# Swapping side chains on a minibinder for an mRNA interferase

Target, an mRNA interferase from the Terrabacteria group: MIRRGDIHSVNLDPTRGSEANKRRPAVIVSNNEANATATRLGRGVITVVPVTSNIERIYPFQVLLAAVDTGLDRNSKAQAEQIRSIAVERVGARLGVVPNAIMLEIDEALRLHLGL

Starting binder: QTEEEKEAIERIAEADYEELSKKIGPERALIAVSSLYRRFAHLPPKQYAENAERYFAQLREVYSQ

Structure prediction before any mutation:
């Protein structure tokens, strides 16, 4: 359903100004017990790390998500510094999956950014 | 990329791992060097080494916080 390490299309809040709501890929990083509860209730929050295809520069708290590894349609990066909670209703279709080894990189990026 | 170049990058990555392990431990060093390798192993060895140096400089800044 919604599982940690999956990549989903998510509705993020609108940007400022006149820009429309944008759907973006995001990696699910909340634990699966919490994910299952939010899904079962149809209410609650899912924690995600947004993904962008702008990979010109990748900082140590960001992780390369190659298309060949994830099933995304282009090479992208996970932006651990933009971790956020979103309502479960904002989580859309599954776009891919982060392999376990690369999830270890996302875990470390989160620790690095959050000072844990 | 030639087999010789791939072997040169692997040697650089192993040396980077050994050096970084002394500072941040083997588990974190493996993750960091693996991330570097995935990003840059397609480049010529000199460019790989240059990118690794930049990355390690950024890591030193973060760990000193």
């Amino acid at each position: 359903m919604i599982r940690r390490g999956d990549i989903h299309s998510v509705n993020l809040d609108p940007t400022r100004g006149s820009e429309a709501n944008k759907r973006r890929p995001a990696v699910i990083v909340s634990n699966n017990e919490a994910n299952a509860t939010a899904t079962r209730l149809g209410r609650g929050v899912i924690t995600v790390v947004p993904v962008t295809s702008n990979i010109e520069r990748i900082y140590p708290f960001q992780v390369l998500l190659a298309a060949v590894d994830t099933g995304l349609d282009r090479n992208s990066k996970a932006q651990a510094e933009q971790i956020r909670s979103i309502a479960v209703e904002r989580v859309g279709a599954r776009l891919g999956v982060v392999p376990n080894a690369i999830m270890l990189e996302i875990d470390e990026a989160l620790r690095l950014h959050l000072g844990l | 990329q030639t087999e010789e170049e791939k072997e040169a990058i692997e040697r650089i990555a192993e040396a980077d791992y050994e050096e970084l392990s002394k500072k941040i431990g083997p588990e974190r060093a493996l993750i960091a060097v693996s991330s570097l390798y995935r990003r840059f192993a397609h480049l010529p060895p000199k460019q790989y080494a240059e990118n690794a140096e930049r990355y390690f400089a950024q890591l030193r800044e973060v760990y000193s916080q």

Every structure and outcome here is a computed prediction, with no laboratory measurement behind it.

## Trial 1

Binder R28 forms a salt bridge with target E108 and hydrogen-bonds to the L116 backbone. Binder R38 pairs with target D69 and E105, lies against L64 and I102, and hydrogen-bonds to the L64 backbone. Is R28->D + R38->W a favorable change?

Prediction: No, it is unfavorable. The variant has no reliable placement. Losing positive charge opposite acidic residues probably hurts, though the swaps cannot be judged separately.

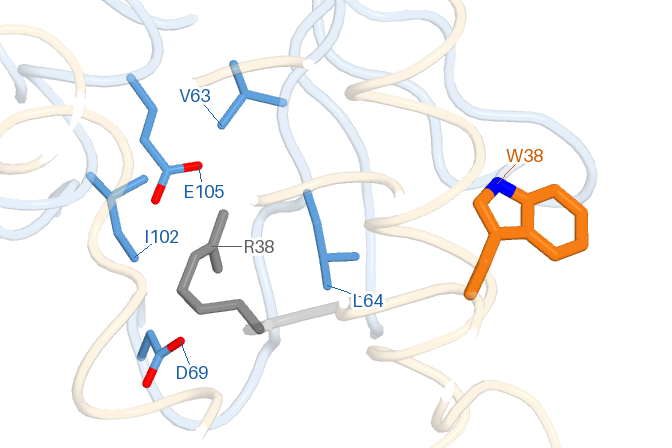
R38->W overlaid on the earlier pose near target L64, D69 and E105, with the old side chain gray, the new one orange and target residues blue. Here and below, any dashes link polar atoms that lie close in one sampled model; only those that persist from model to model count as bonds in the text.

## Trial 2

Binder S35 hydrogen-bonds to target E105, which binder S34 only grazes. Is S34->H + S35->K likely to reinforce the interaction?

Prediction: No, it likely undermines it. The binder's position becomes uncertain. Lysine could complement E105, but these larger side chains may crowd the site.

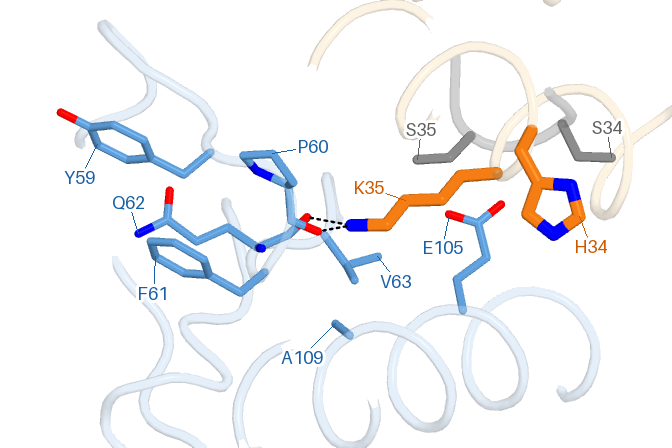
S34->H + S35->K with target P60, V63 and E105.

## Trial 3

Binder Q58 rests against target P60. Does Q58->K damage binding?

Prediction: It does; binding suffers, and no dependable pose emerges. Repulsion from nearby target R57 is one possible cause.

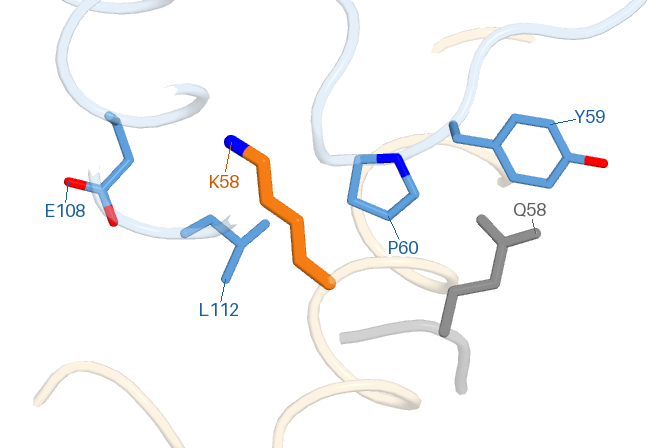
Q58->K overlaid on the earlier pose, with target Y59 and P60.

## Trial 4

Binder S34 only brushes target E105. Would the S34->D variant bind better or worse than the starting design?

Prediction: Worse. Its docking is uncertain, perhaps because aspartate brings negative charge close to E105.

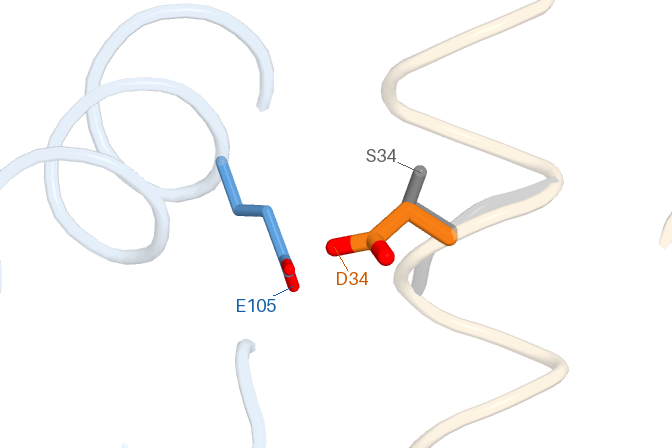
S34->D overlaid on the earlier pose, with target E105.

## Trial 5

Binder V62, on helix 3, touches target L112. What does V62->I do to binding?

Prediction: It strengthens binding. I62 keeps L112 and also reaches target P60 and F61, so its extra carbon seems to fill out a hydrophobic patch. This becomes the best design so far.

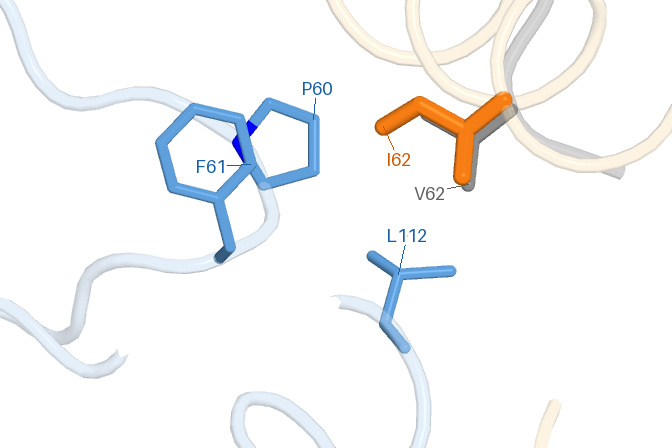
V62->I with target P60, F61 and L112.

## Trial 6

Binder R38 bridges target D69 and E105, while binder R39 lies against target I58 and L64 and hydrogen-bonds to the I58 backbone. Would R38->I + R39->G favor binding?

Prediction: No, it is strongly unfavorable, leaving no convincing pose. Neither new side chain can supply those polar bonds, and glycine may also loosen helix 2.

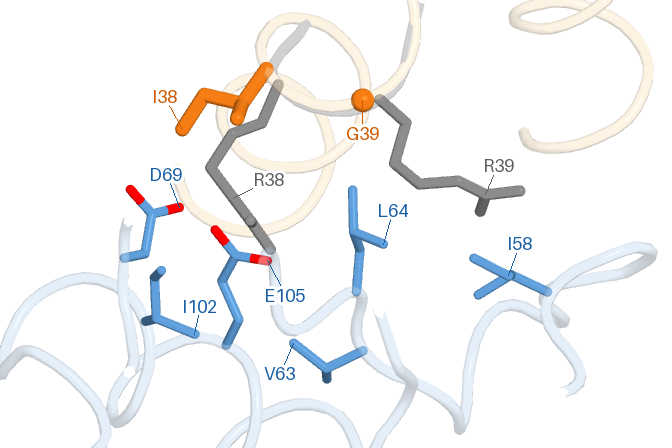
R38->I + R39->G overlaid on the earlier pose, with target I58, L64, D69 and E105.

## Trial 7

Binder R38 engages both the target's acidic D69 and E105 and its L64 backbone. Is the interaction likely to be reinforced by R38->K?

Prediction: No, it is likely to be severely undermined. The binder finds no clear placement. Charge alone seems insufficient: arginine's broad guanidinium group can bond to several partners more readily than lysine's amine.

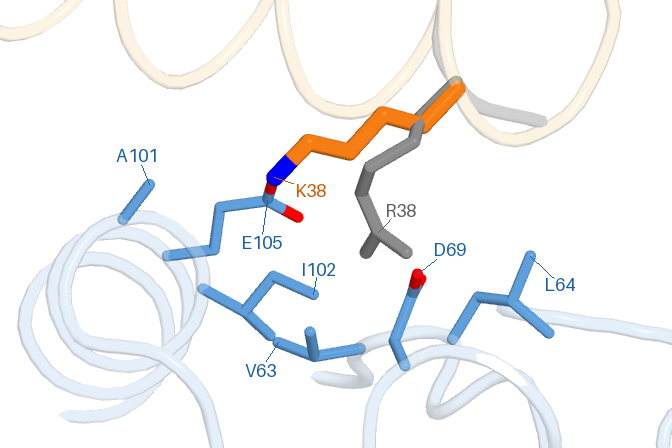
R38->K overlaid on the earlier pose, with target L64, D69 and E105.

## Trial 8

Binder R28 pairs with target E108 and reaches the L116 backbone. Does R28->K harm binding?

Prediction: It does; binding suffers greatly, and the pose is unresolved. In this version of the binder, the hydrogen bond to L116 may matter, and lysine may be unable to keep it.

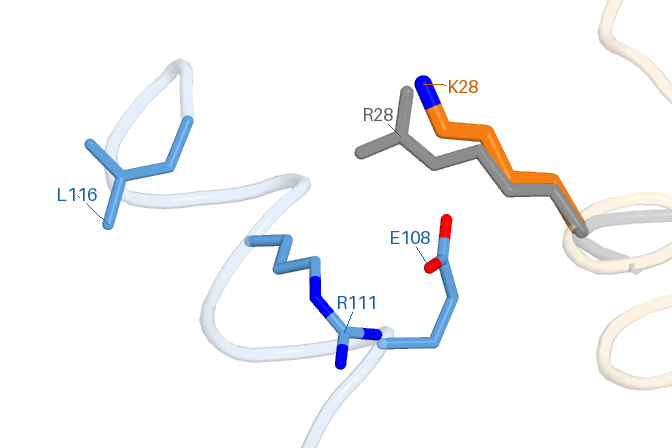
R28->K overlaid on the earlier pose, with target E108, R111 and L116.

## Trial 9

Besides its polar bonds, binder R38 nestles against target L64 and I102. Would R38->M bind better or worse than the best design so far?

Prediction: Far worse, with no trustworthy pose. Methionine is long and suits nonpolar neighbors but cannot form salt bridges, so packing alone appears inadequate.

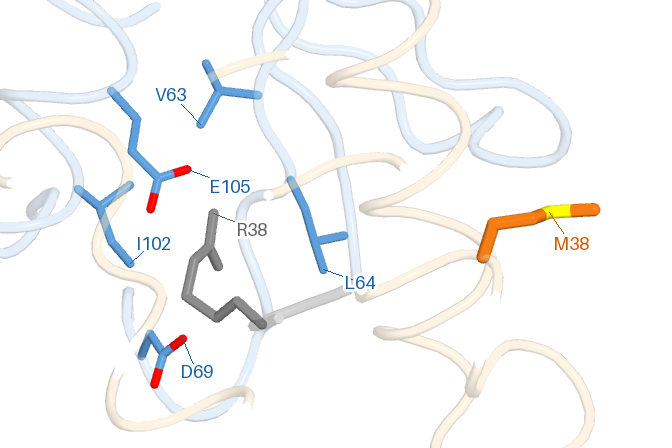
R38->M overlaid on the earlier pose, with target L64, D69, I102 and E105.

## Trial 10

Binder Y37, on helix 2, makes no consistent contact with the target. What does Y37->L do to binding?

Prediction: It strengthens binding. L37 also stays clear of the target, so contacts do not explain the gain; leucine may steady the binder's own helices. The swap joins I62 in the best design so far.

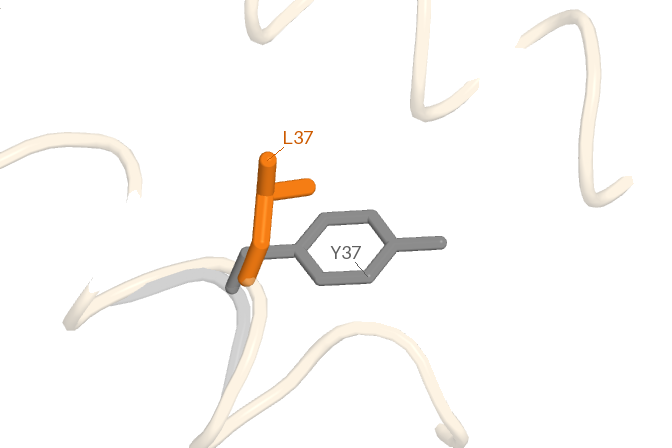
Y37->L, with no target residue near enough to draw.

## Trial 11

Binder I62 sits against target P60, F61 and L112. Is I62->E a favorable change?

Prediction: No, it is highly unfavorable, and the binder lacks a settled position. Burying a carboxylate against this nonpolar patch is probably costly.

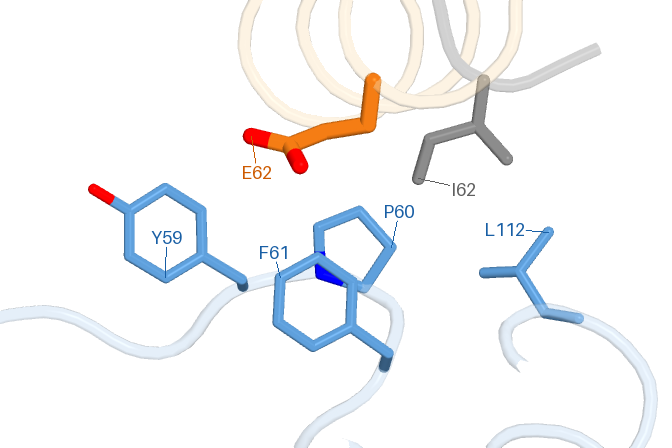
I62->E with target P60, F61 and L112.

## Trial 12

With L37 in place, binder R38 still contacts target L64 and I102 and pairs with E105. Is R38->K likely to reinforce the interaction now?

Prediction: No, it likely weakens it sharply. The binder adopts a different pose, where K38 merely skims target P60. Arginine again appears to anchor the arrangement.

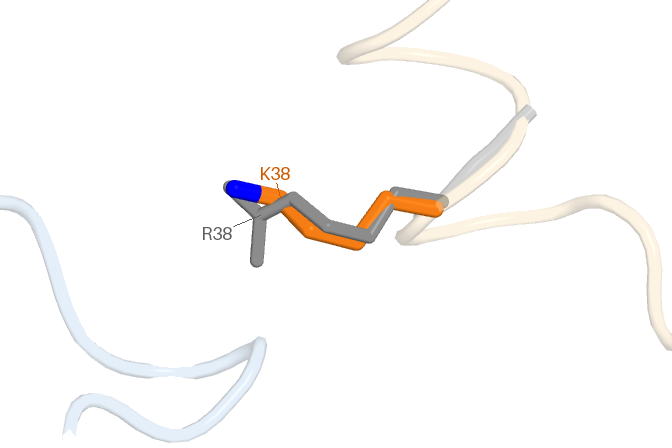
R38->K with the old binder overlaid on the new pose and no target residue near enough to draw.

## Trial 13

Binder L59 lies against target P60 and L112. Does L59->F damage binding?

Prediction: It does; binding suffers badly. F59 keeps L112, but both it and binder I62 lose touch with P60. The bulkier ring may wedge helix 3 away from the loop.

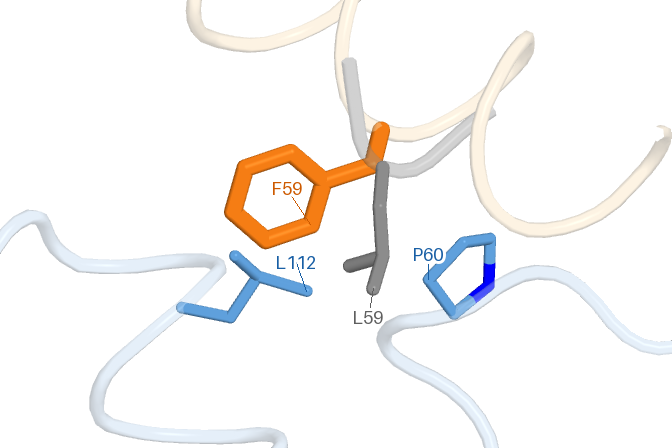
L59->F with target P60 and L112.

## Trial 14

Binder Q58 touches target P60, and binder Y63 touches target L112. Would Q58->E + Y63->L bind better or worse than the best design so far?

Prediction: Better. E58 keeps P60 and adds a salt bridge to target R57, while L63 keeps L112. The new charge pair is a plausible contributor, but neither swap is tested alone. Both are carried forward.

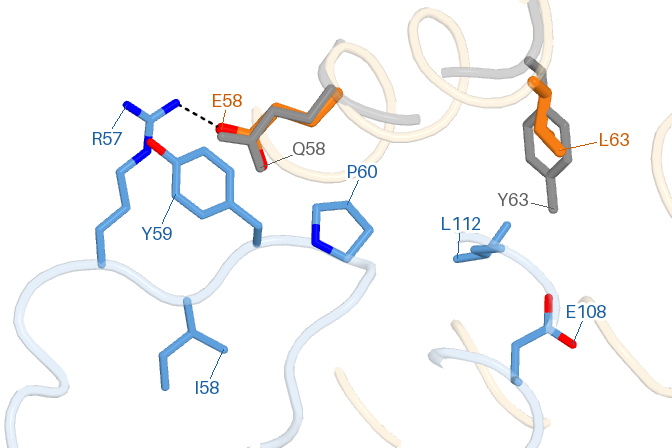
Q58->E + Y63->L with target R57, P60 and L112.

## Trial 15

Binder E61, on helix 3, has no lasting target contact. What does E61->Y do to binding?

Prediction: Nothing notable; binding holds steady. Y61 also remains outside the interface, which probably explains the tolerance. The best design so far keeps E61.

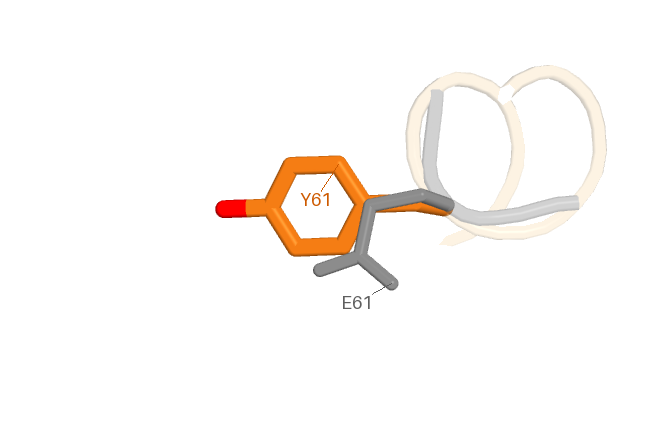
E61->Y, with no target residue near enough to draw.

## Trial 16

Binder S35 sits against target E105 and hydrogen-bonds to it. Would S35->Q be favorable for binding?

Prediction: No, it is very unfavorable. Q35 touches E105 without the hydrogen bond. Binder R38 also loses its salt bridge to target D69, and binder R39 its packing against L64, suggesting that a longer side chain displaces its neighbors.

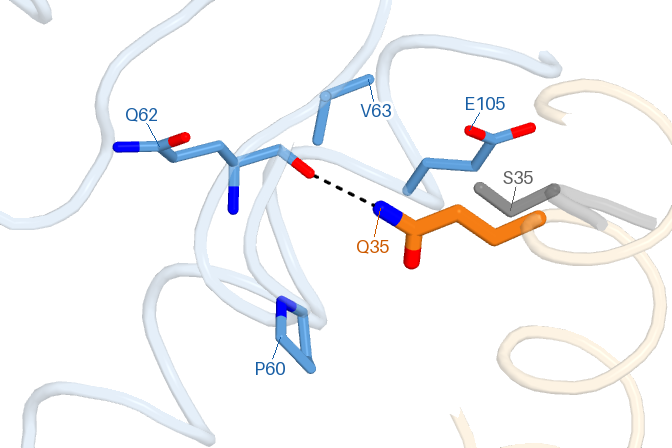
S35->Q with target P60, V63 and E105.

## Trial 17

Binder R28 still pairs with target E108, but now lies near the positive R111 and lacks the L116 hydrogen bond. Is R28->K likely to reinforce the interaction in this design?

Prediction: No, it likely leaves it about as it is. K28 retains the packing and salt bridge with E108. Unlike in trial 8, there is no L116 bond to lose, which may explain the difference. R28 stays.

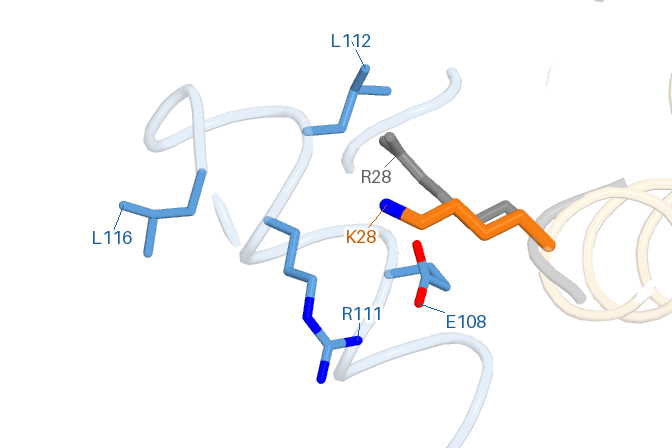
R28->K with target E108, R111 and L116.

## Trial 18

Binder R28 sets its positive charge against target E108. Does R28->Q harm binding?

Prediction: It does; binding drops steeply. The pose shifts, and Q28 has no stable target contact. Together with the lysine result, this suggests that the position needs a positive charge.

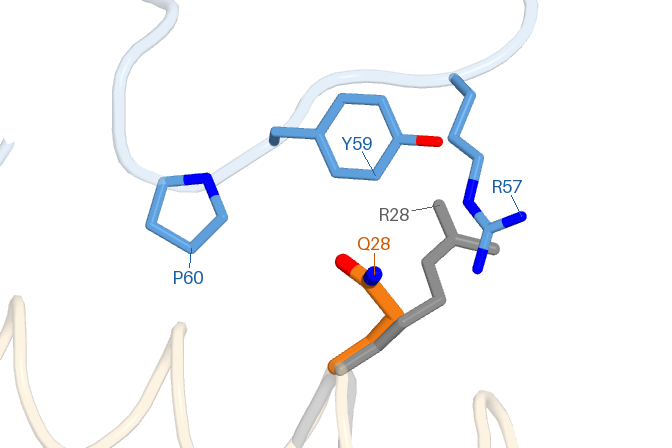
R28->Q with the old binder overlaid on the new pose, showing target R57, Y59 and P60.

## Trial 19

Binder Y55 leans on target P60. Would Y55->N bind better or worse than the best design so far?

Prediction: Far worse. N55 only grazes target I58, Y59 and P60. Binder R39 gains hydrogen bonds to the backbone of target Y59 and Q62, but binder R38 loses its salt bridge to D69. The aromatic ring probably provides support that asparagine cannot.

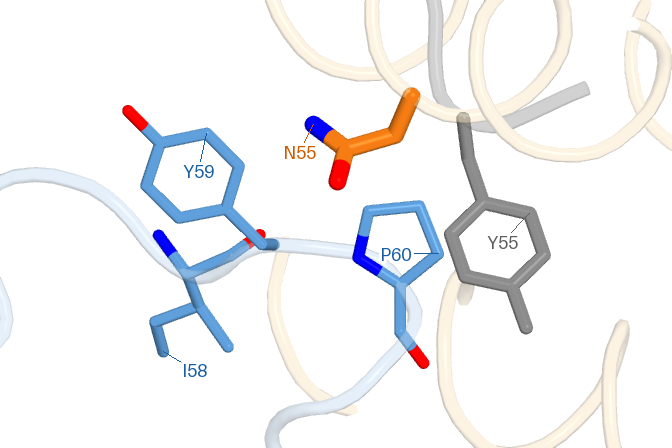
Y55->N with target I58, Y59 and P60.

## What this target wants from a binder

The best design overall comes from trial 14 and carries Y37->L + Q58->E + V62->I + Y63->L. It is predicted to bind far better than the start, with a confidently modelled interface.

Final binder: QTEEEKEAIERIAEADYEELSKKIGPERALIAVSSLLRRFAHLPPKQYAENAERYFAELREILSQ

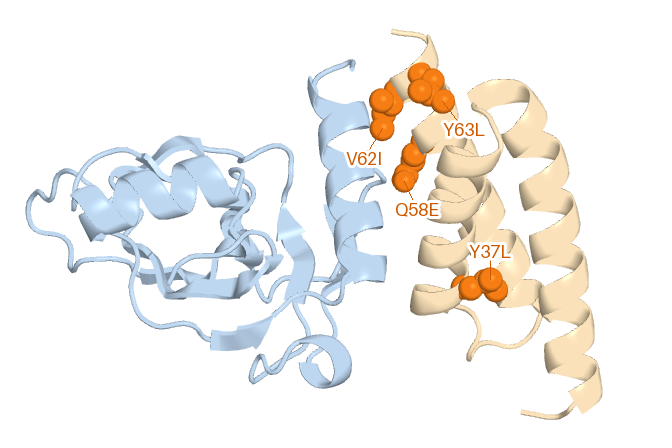
The final complex, with the target pale blue, the binder pale orange and side chains that differ from the start as orange spheres.

On binder helix 2, the predictions favor positive charge facing the target's acidic residues. Position 38 calls for arginine, which links target D69, E105 and the L64 backbone. Position 28 needs a cation for target E108, with arginine safer than lysine. Small S35 suits target E105. Binder I31 (against target L104, E105 and E108) and R39 (against I58 and L64) complete this face, though neither is swapped alone.

On helix 3, the predictions favor well-fitted nonpolar side chains around target P60, F61 and L112: binder Y55, L59, I62 and L63, with E58 alongside to meet target R57. Away from the interface, they prefer leucine to tyrosine at binder position 37.

The predictions argue against replacing binder R38, removing the positive charge at 28, enlarging S35 or L59, shrinking Y55 to asparagine, placing an acid at 34 or 62, or placing lysine at 58.